# Design review: a nanobody against a maturase-specific domain

The target is the group II intron maturase-specific domain-containing protein from Pseudomonadota.

Target sequence: MRLKLKNVNEWARLVRNKYSLSYIWELFCAKLEGHIRYFGVSFNIERVKVFVNKAVLTLFKWLNRRSQRKSFNWEQFSLFIGKNPLPKIKVHHPLF

Starting nanobody, numbered sequentially along the chain: QVQLQESGGGLVQPGGSLRLSCAASGSTISDYFVGWYRQAPGKQREPVAISTYDDYTYYAEPVKGRFTISRDNAQNKVYLQMNSLKPEDTAVYYCWLFDALYSSQSWGQGTQVTVSS

Computed backbone of the complex, before any changes:
Amino acid sequence: MRLKLKNVNEWARLVRNKYSLSYIWELFCAKLEGHIRYFGVSFNIERVKVFVNKAVLTLFKWLNRRSQRKSFNWEQFSLFIGKNPLPKIKVHHPLF
Amino acid sequence: QVQLQESGGGLVQPGGSLRLSCAASGSTISDYFVGWYRQAPGKQREPVAISTYDDYTYYAEPVKGRFTISRDNAQNKVYLQMNSLKPEDTAVYYCWLFDALYSSQSWGQGTQVTVSS
Repeated sequence: MRLKLKNVNEWARLVRNKYSLSYIWELFCAKLEGHIRYFGVSFNIERVKVFVNKAVLTLFKWLNRRSQRKSFNWEQFSLFIGKNPLPKIKVHHPLF
Repeated sequence: QVQLQESGGGLVQPGGSLRLSCAASGSTISDYFVGWYRQAPGKQREPVAISTYDDYTYYAEPVKGRFTISRDNAQNKVYLQMNSLKPEDTAVYYCWLFDALYSSQSWGQGTQVTVSS
């Protein structure tokens, strides 16, 4: 399974008004964990780091634009990440 | 273990300009969210401008159109160009670096910006 930034962008746009922040974050972390596990052979850790940081920015951009819920600014987002950390990078690849 | 050092602060009249600089060492800024926060006396520290590695920028509403963030990945520096300064921009400005993967932040020691007649 390959997660691309384009798919994260489309997903975040669609779900930003459907679910609570906590649930969106849970789903987002699950997507990232799957991506990290899938690319452990195909990507070095630096590329995974860049992807994760870009994906987080993409999610923030859409959360900051919630039309039906209170807008989510950077201060609130950074505090939230501190209390709800992203999955740790560990090279997981079932070579066989 | 990233170290951040700000410079370029000072006293300026309303309507004036300043350019803040932040030198990073211990790691490259190319992989991080970088930016500037400020803290006025008696207030909480607040974000001013944030830059990423793909030219996306975020600006706080009070500074949009007046402030410009930029980075120089080759020199490992972040800049904040502040134009049309107002007294309400008076604060200590902090260089900031965030690694979302590890949920870690790095802060500089701050540089004072004072906008006064």

Every structure and outcome below was computed by a prediction model, and none has been confirmed by experiment.

## D31->E/Y56->K

The first mutant changed two binder loops. D31->E, in CDR1, kept the negative charge on a longer side chain, and Y56->K, in CDR2, exchanged an aromatic ring for a flexible positive charge. The starting design had no reliable predicted pose, so the old contacts of D31 and Y56 are unknown.

The mutant was predicted to bind more weakly than the baseline, which stayed as it was. Its own pose was also uncertain, so contacts cannot explain the result. One possibility is that a lysine at 56 was repelled by a target surface rich in lysines.

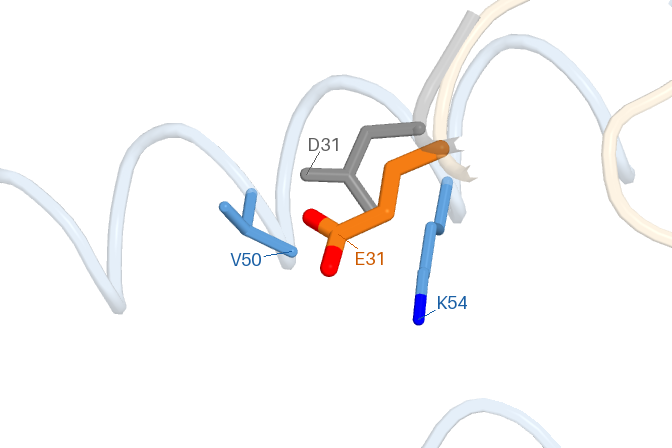
Close-up of D31->E, with the old binder laid onto the new pose: old side chain gray, new one orange, and target residues V50 and K54 blue. Dashes in these pictures mark polar contacts in a single prediction; the text follows the consensus of the predictions, so the two can differ.

## A100->L/L101->M

Both substitutions fell in CDR3. A100->L enlarged a small side chain, while L101->M replaced one hydrophobic side chain with a more flexible one. What A100 and L101 touched beforehand could not be read with confidence.

This pair was computed to be unfavorable, and the baseline was kept. The mutant had no dependable pose either, so the model gives no structural reason.

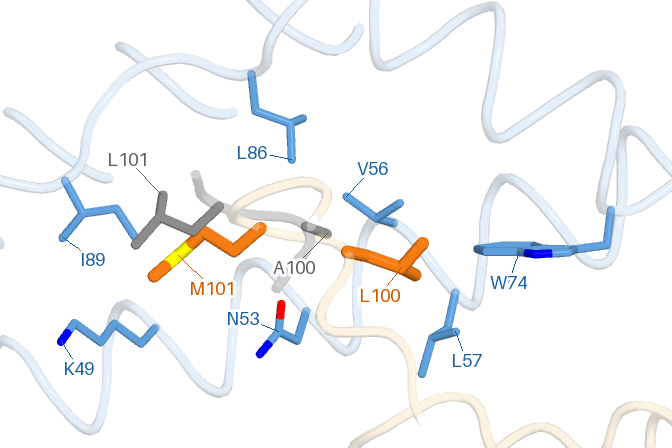
Close-up of A100->L and L101->M with target residues including K49, N53, V56, L57 and I89.

## A100->Y/L101->D

The same two CDR3 positions were changed more drastically: A100->Y brought in a large aromatic ring, and L101->D put a negative charge where a hydrophobic side chain had been. The baseline contacts were still unresolved.

The calculation disfavored this mutant too, and neither substitution was carried forward. With no trustworthy pose, the effects of the added bulk and the added charge cannot be told apart.

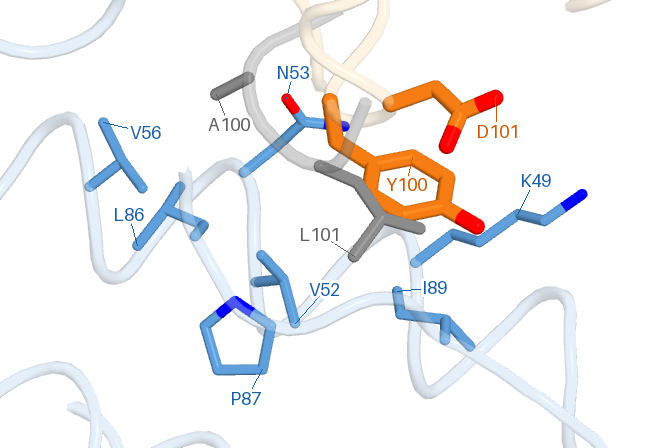
Close-up of A100->Y and L101->D with target residues including K49, V52, N53, V56 and I89.

## Y32->L/Y56->W

Y32->L, in CDR1, replaced an aromatic side chain with a smaller aliphatic one. Y56->W, in CDR2, replaced one aromatic ring with a larger one. Neither tyrosine had a contact that could be assigned reliably.

The mutant was predicted to bind more tightly and became the new baseline, carrying L32 and W56. In its pose, L32 lay against the target's K49, and W56 sat among L57, F60, K61 and W74. Tryptophan's broad aromatic surface probably suits that largely hydrophobic group, though the two substitutions were not tested separately.

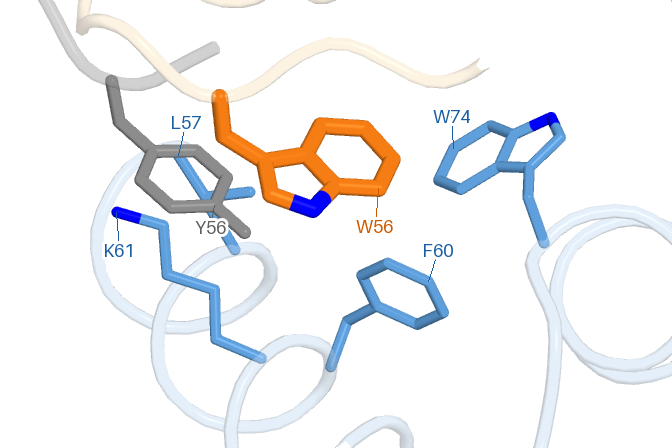
Close-up of Y56->W beside target residues L57, F60, K61 and W74.

## I50->K/Y58->F

Both substitutions were in CDR2. In the baseline, I50 packed against the target's W74, while Y58 contacted W74 and E75 and hydrogen-bonded to E75. I50->K added a positive charge, and Y58->F removed a hydroxyl.

The predicted binding was essentially unchanged, so the baseline was retained. K50 still lay on W74 and formed a salt bridge with E75, whereas F58 moved to F60 and lost the hydrogen bond. The new charge pair may have offset that loss. Contacts elsewhere also shifted: binder D31 paired with K54, while F33 lost V56 and P47 lost W74.

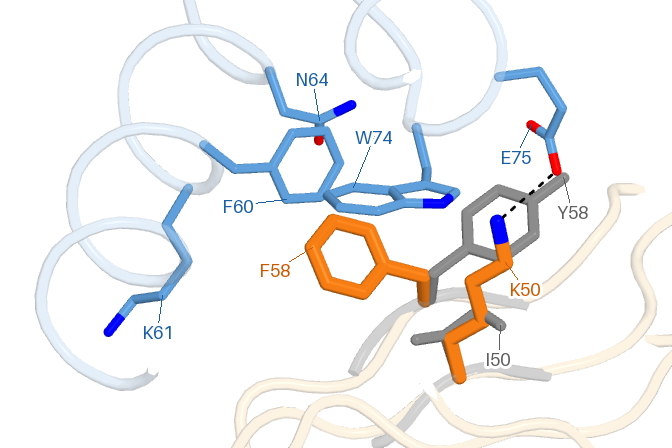
Close-up of I50->K and Y58->F near target residues F60, K61, W74 and E75, with the old binder laid onto the new pose.

## S27->R/T52->K

Here both substitutions introduced positive charge. S27, in CDR1, had hydrogen-bonded to the target's K49, and T52, in CDR2, had packed on L57.

The mutant was expected to be a much weaker binder, and the baseline stood. The modelled interface was no longer reliable. Like charges offer a plausible reason, since R27 replaced a residue that had been touching a lysine, but the pair does not show which substitution did more harm.

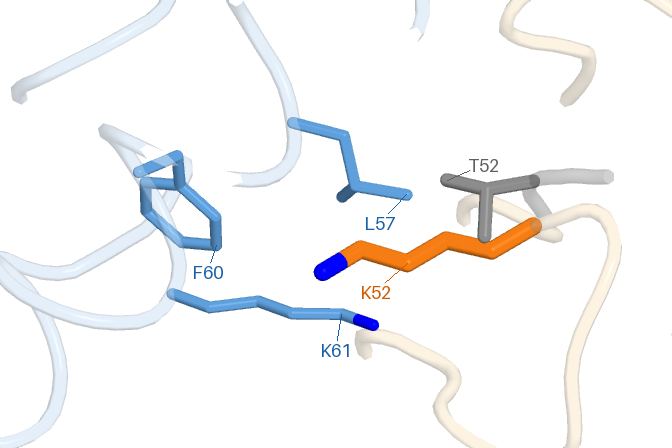
Close-up of T52->K near target residues L57, F60 and K61, with the mutant laid onto the earlier pose.

## F98->V/S103->Y

These CDR3 positions faced a hydrophobic edge of the target. F98 packed on I81. S103 rested on P85, and its side chain hydrogen-bonded to the backbone of L86. F98->V reduced the hydrophobic surface, while S103->Y added considerable bulk.

The pair was predicted to destabilize the complex, so F98 and S103 were kept. No clear replacement contacts emerged. Valine probably covers less of I81 than phenylalanine does, but the larger residue at 103 could equally be to blame.

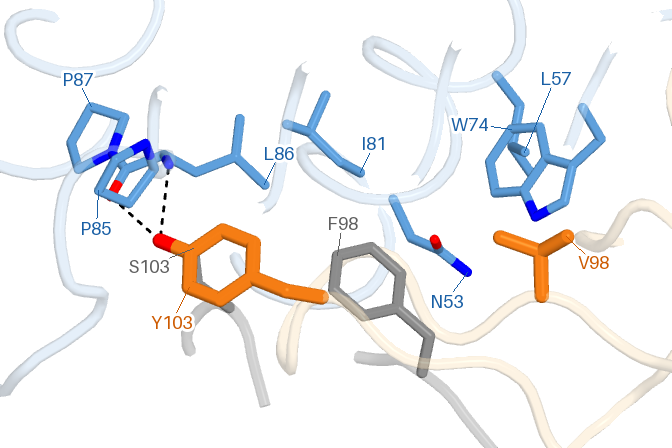
Close-up of F98->V and S103->Y with target residues including I81, P85, L86 and P87.

## Y53->R/Y58->A

Two CDR2 tyrosines were replaced. Y53 had packed on the target's K54 and L57. Y58 had lain against W74 and E75, with a hydrogen bond to E75. Y53->R introduced a positive charge, and Y58->A removed both a ring and a hydroxyl.

The calculation ranked this mutant below the baseline, which did not change. Its pose was too uncertain to assign new contacts. Arginine near K54 would place like charges together, and alanine cannot make the side-chain hydrogen bond, so either substitution may have contributed.

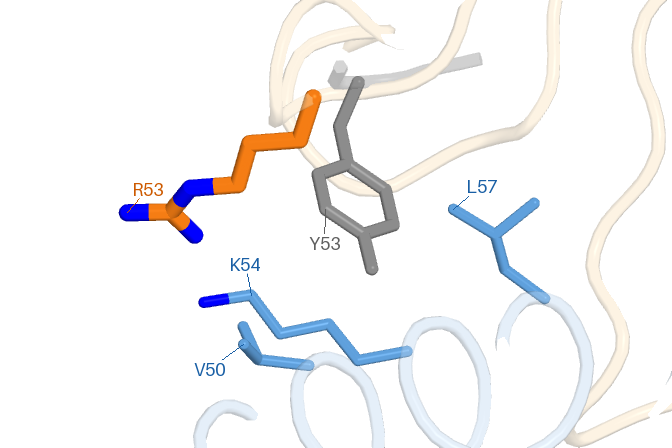
Close-up of Y53->R near target residues V50, K54 and L57.

## L101->I/Y102->T

In CDR3, L101 packed on the target's I45, V48, K49 and V52, while its neighbor Y102 made only slight contact with I45. L101->I kept a hydrophobic side chain of similar size but different shape; Y102->T removed an aromatic ring.

The mutant was computed to be strongly unfavorable, and both original residues stayed. The interface was no longer predicted with confidence. The earlier contacts do not account for so large an effect, particularly with Y102 touching so little.

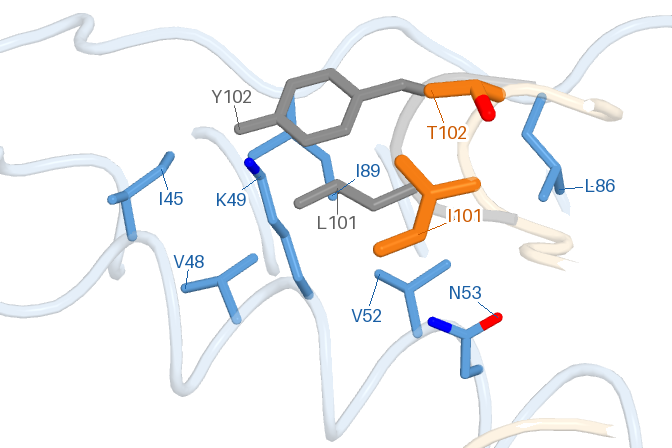
Close-up of L101->I and Y102->T with target residues including I45, V48, K49, V52 and I89.

## Y53->A/S103->D

Y53 in CDR2 still packed on K54 and L57, and S103 in CDR3 still touched P85 and bonded to the backbone of L86. Y53->A cut away a large side chain, whereas S103->D added a negative charge.

This mutant was favored by the calculation, so A53 and D103 joined the baseline. A53 had no lasting target contact, while D103 packed on P85 and L86. Elsewhere, Y37 gained a hydrogen bond to W74, F98 reached L86, and L101 reached I36. A negative charge may suit this lysine-rich target, but the gain belongs to the pair.

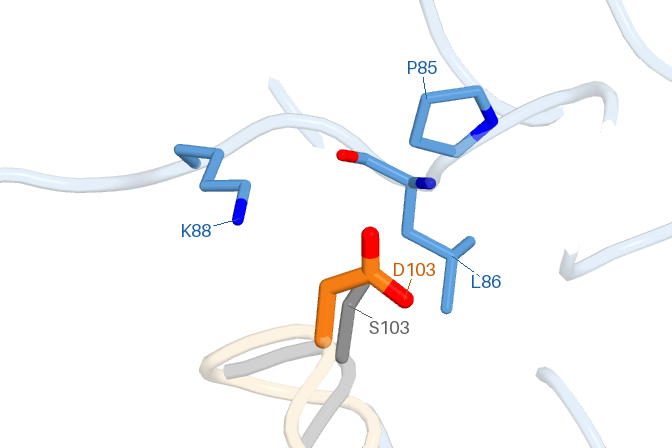
Close-up of S103->D beside target residues P85, L86 and K88.

## I50->V/F98->Q

I50, in CDR2, packed on the target's W74, and F98, in CDR3, packed on L86. I50->V trimmed a hydrophobic side chain slightly, and F98->Q replaced an aromatic ring with a polar amide.

The mutant was predicted to bind far more weakly, leaving the baseline unchanged. Its pose could not be trusted. Glutamine is a poor match for a hydrophobic neighbor such as L86, which makes F98->Q a likely contributor, although I50->V was never tested alone.

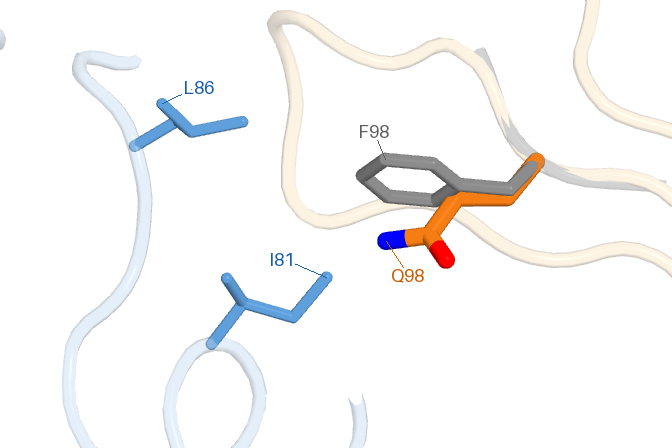
Close-up of F98->Q near target residues I81 and L86, with the mutant laid onto the earlier pose.

## W56->D/Y102->E

W56, in CDR2, packed on L57, F60, K61 and W74. Y102, in CDR3, now lay against I89. Both substitutions exchanged an aromatic side chain for a negatively charged one.

A large loss was predicted, and both aromatics were retained. The model no longer gave a dependable interface. Although K61 could attract a negative charge, aspartate cannot replace tryptophan's broad contact with the surrounding hydrophobic residues, and glutamate is similarly ill-suited to I89.

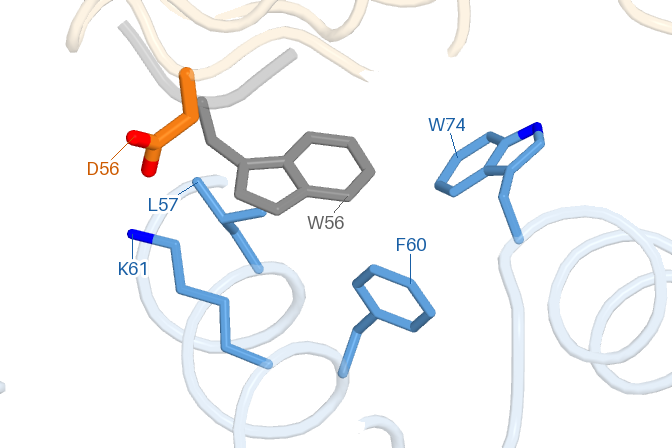
Close-up of W56->D near target residues L57, F60, K61 and W74, with the mutant laid onto the earlier pose.

## T52->G/L101->A

Both substitutions removed side-chain bulk. T52, in CDR2, had packed on L57. L101, in CDR3, had touched I36, I45, K49, V52 and I89.

The mutant was predicted to stabilize the complex, and G52 and A101 entered the baseline. G52 made no steady contact. A101 kept K49, V52 and I89 and gained a backbone-to-backbone hydrogen bond with I89. Y37 also bonded to S78, and D54 switched its salt bridge from K61 to K54. The smaller side chain at 101 may have let the loop settle closer, but the two changes were not separated.

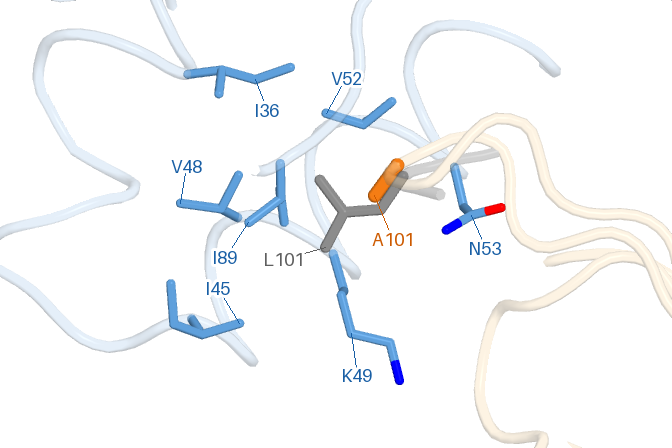
Close-up of L101->A with target residues including I36, I45, K49, V52 and I89.

## A101->L/Y102->R

A101 packed on K49, V52 and I89 and shared the backbone hydrogen bond with I89, which Y102 also touched. A101->L restored a larger hydrophobic side chain, while Y102->R replaced a ring with a positive charge.

The pair was expected to be a weaker binder, so A101 and Y102 remained. L101 regained wide contact, including I36, I45 and V48, but the backbone bond disappeared. R102 lay close to the like-charged K49, and D99 lost its salt bridge with that lysine. Charge repulsion is a reasonable explanation.

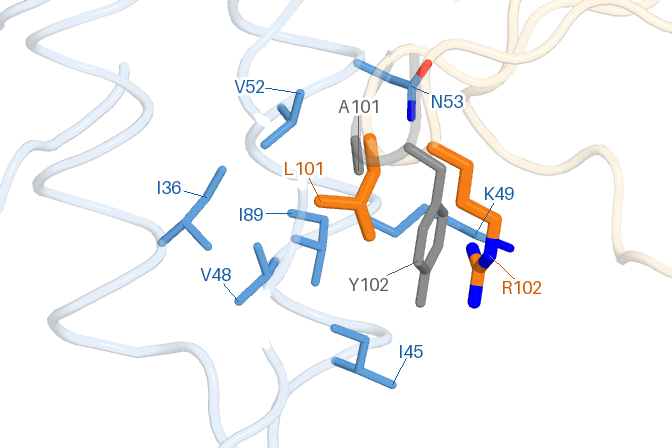
Close-up of A101->L and Y102->R with target residues including I36, I45, K49, V52 and I89.

## Y58->H/Y102->N

Y58 packed on W74 and hydrogen-bonded to E75; Y102 packed on I89. Y58->H substituted a smaller, more polar ring, and Y102->N removed the ring at 102 altogether.

The mutant was computed to be highly unfavorable, and the baseline held. H58 only grazed W74, and N102 made slight contact with K49 instead of I89. F98 also lost L86, and A101 lost its backbone bond. Reduced aromatic contact probably mattered, though the separate contributions are unknown.

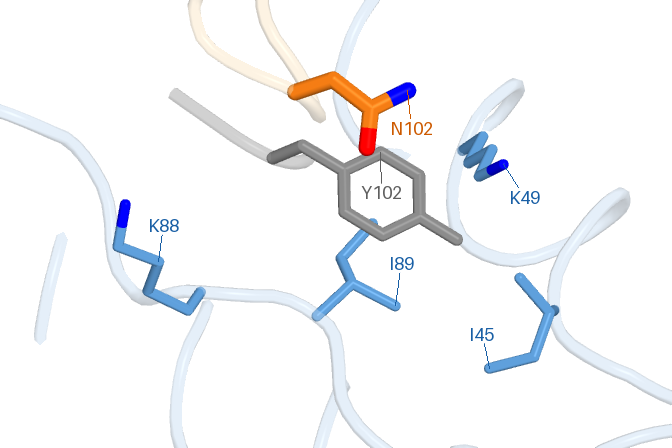
Close-up of Y102->N near target residues I45, K49, K88 and I89.

## S27->R/A53->V

S27 hydrogen-bonded to K49, and A53 packed on K54. S27->R introduced a positive charge in CDR1, and A53->V added a little hydrophobic bulk in CDR2.

The substitutions were predicted to weaken binding, and neither was kept. R27 found no steady partner, while V53 touched both K54 and L57. The salt bridges from D54 to K54 and from D99 to K49 were lost. Repulsion between R27 and nearby lysines may explain this better than the modest change at 53.

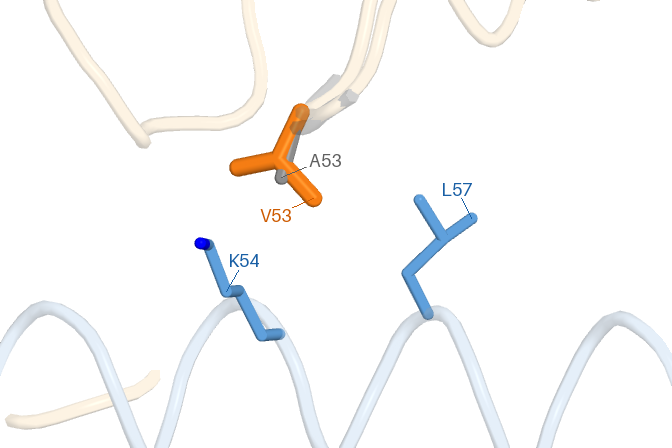
Close-up of A53->V near target residues K54 and L57.

## D54->W/D99->W

Two aspartates were replaced by tryptophan. D54, in CDR2, formed a salt bridge with K54. D99, in CDR3, packed on K49, paired with its charge, and hydrogen-bonded to N53.

The calculation strongly disfavored the mutant, and the baseline kept both acids. No reliable interface remained. Tryptophan cannot form either salt bridge, which is the simplest explanation, though the relative importance of the two aspartates is unresolved.

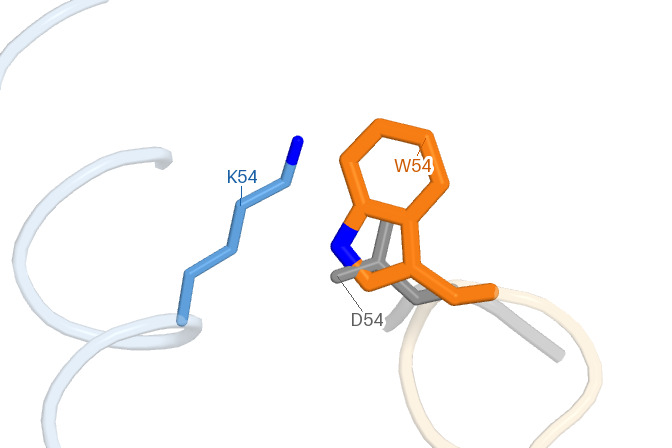
Close-up of D54->W near target residue K54, with the mutant laid onto the earlier pose.

## D31->N/F98->W

D31, in CDR1, made slight contact with V50, N53 and K54. F98, in CDR3, packed on I81 and L86. D31->N removed a negative charge, and F98->W enlarged the aromatic surface.

Predicted binding was about level with the baseline, which was left unchanged. N31 packed on V50, and W98 spread across V56, W74, F77, I81 and L86, but S27 lost its hydrogen bond to K49. That loss may have offset the wider aromatic contact.

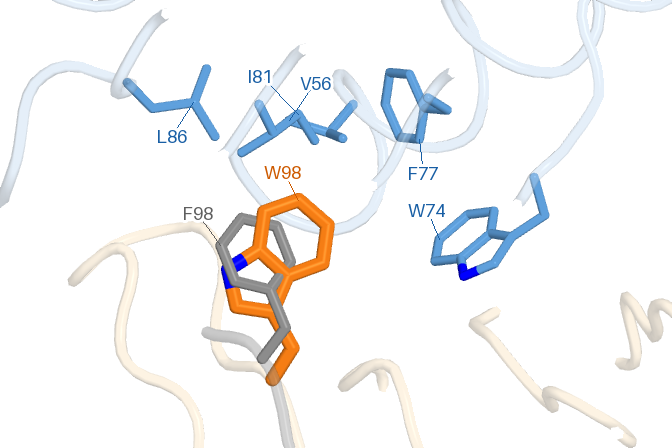
Close-up of F98->W beside target residues V56, W74, F77, I81 and L86.

## L32->R/A53->L

L32, in CDR1, packed on K49, and A53, in CDR2, packed on K54. L32->R introduced a positive charge, while A53->L added hydrophobic bulk.

The mutant was predicted to destabilize the complex severely, so L32 and A53 were retained. R32 moved to N53, and L53 moved to L57. F33 exchanged V56 for F60 and F77, while the hydrogen bonds from S27 to K49 and from Y37 to S78 were lost. Positive charge near K49 is a likely problem, but the added bulk at 53 may also have contributed.

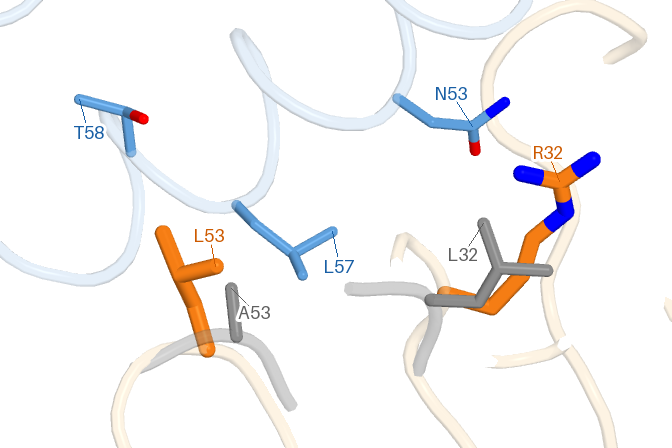
Close-up of L32->R and A53->L near target residues N53, L57 and T58, with the old binder laid onto the new pose.

## The final design

The best design was the baseline carrying Y32->L, Y53->A, T52->G, Y56->W, L101->A and S103->D. It was predicted to bind much more tightly than the starting nanobody, with moderate confidence in the modelled interface.

Final nanobody: QVQLQESGGGLVQPGGSLRLSCAASGSTISDLFVGWYRQAPGKQREPVAISGADDWTYYAEPVKGRFTISRDNAQNKVYLQMNSLKPEDTAVYYCWLFDAAYDSQSWGQGTQVTVSS

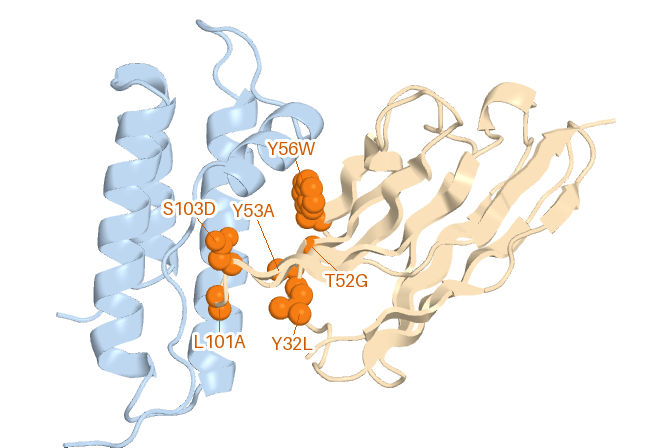
The whole final complex, with the target pale blue, the binder pale orange and the side chains that differ from the start shown as orange spheres.

## What this target wants from a binder

The predictions favor a broad aromatic residue at binder position 56, where W56 meets the target's L57, F60, K61 and W74. Lysine and aspartate there both appeared in weaker mutants. Position 98 also favors an aromatic side chain facing I81 and L86: tryptophan was tolerated, while valine and glutamine came with losses. Y58 seems useful for contacting W74 and E75, but phenylalanine was tolerated alongside I50->K, so its hydroxyl is not clearly essential. Y102 is best left alone, since all four replacements accompanied losses, always with a second substitution.

The target's lysines favor negative charge in the right places. D99 pairs with K49 and D54 with K54, and replacing both was predicted to be very costly. D103 also fits beside P85, L86 and K88. Added positive charge deserves caution: arginine at 27, 32, 53 or 102 always accompanied weaker predicted binding, as did lysine at 52 or 56. K50 is the exception, as it could pair with E75.

Small residues are favored at 52, 53 and 101, where G52, A53 and A101 belong to the best design. At 101, more side-chain contact did not mean a better prediction; the backbone bond to I89 may matter more. Because every mutant combined two substitutions, these position-by-position lessons remain provisional, and single substitutions would be the clearest way to test them.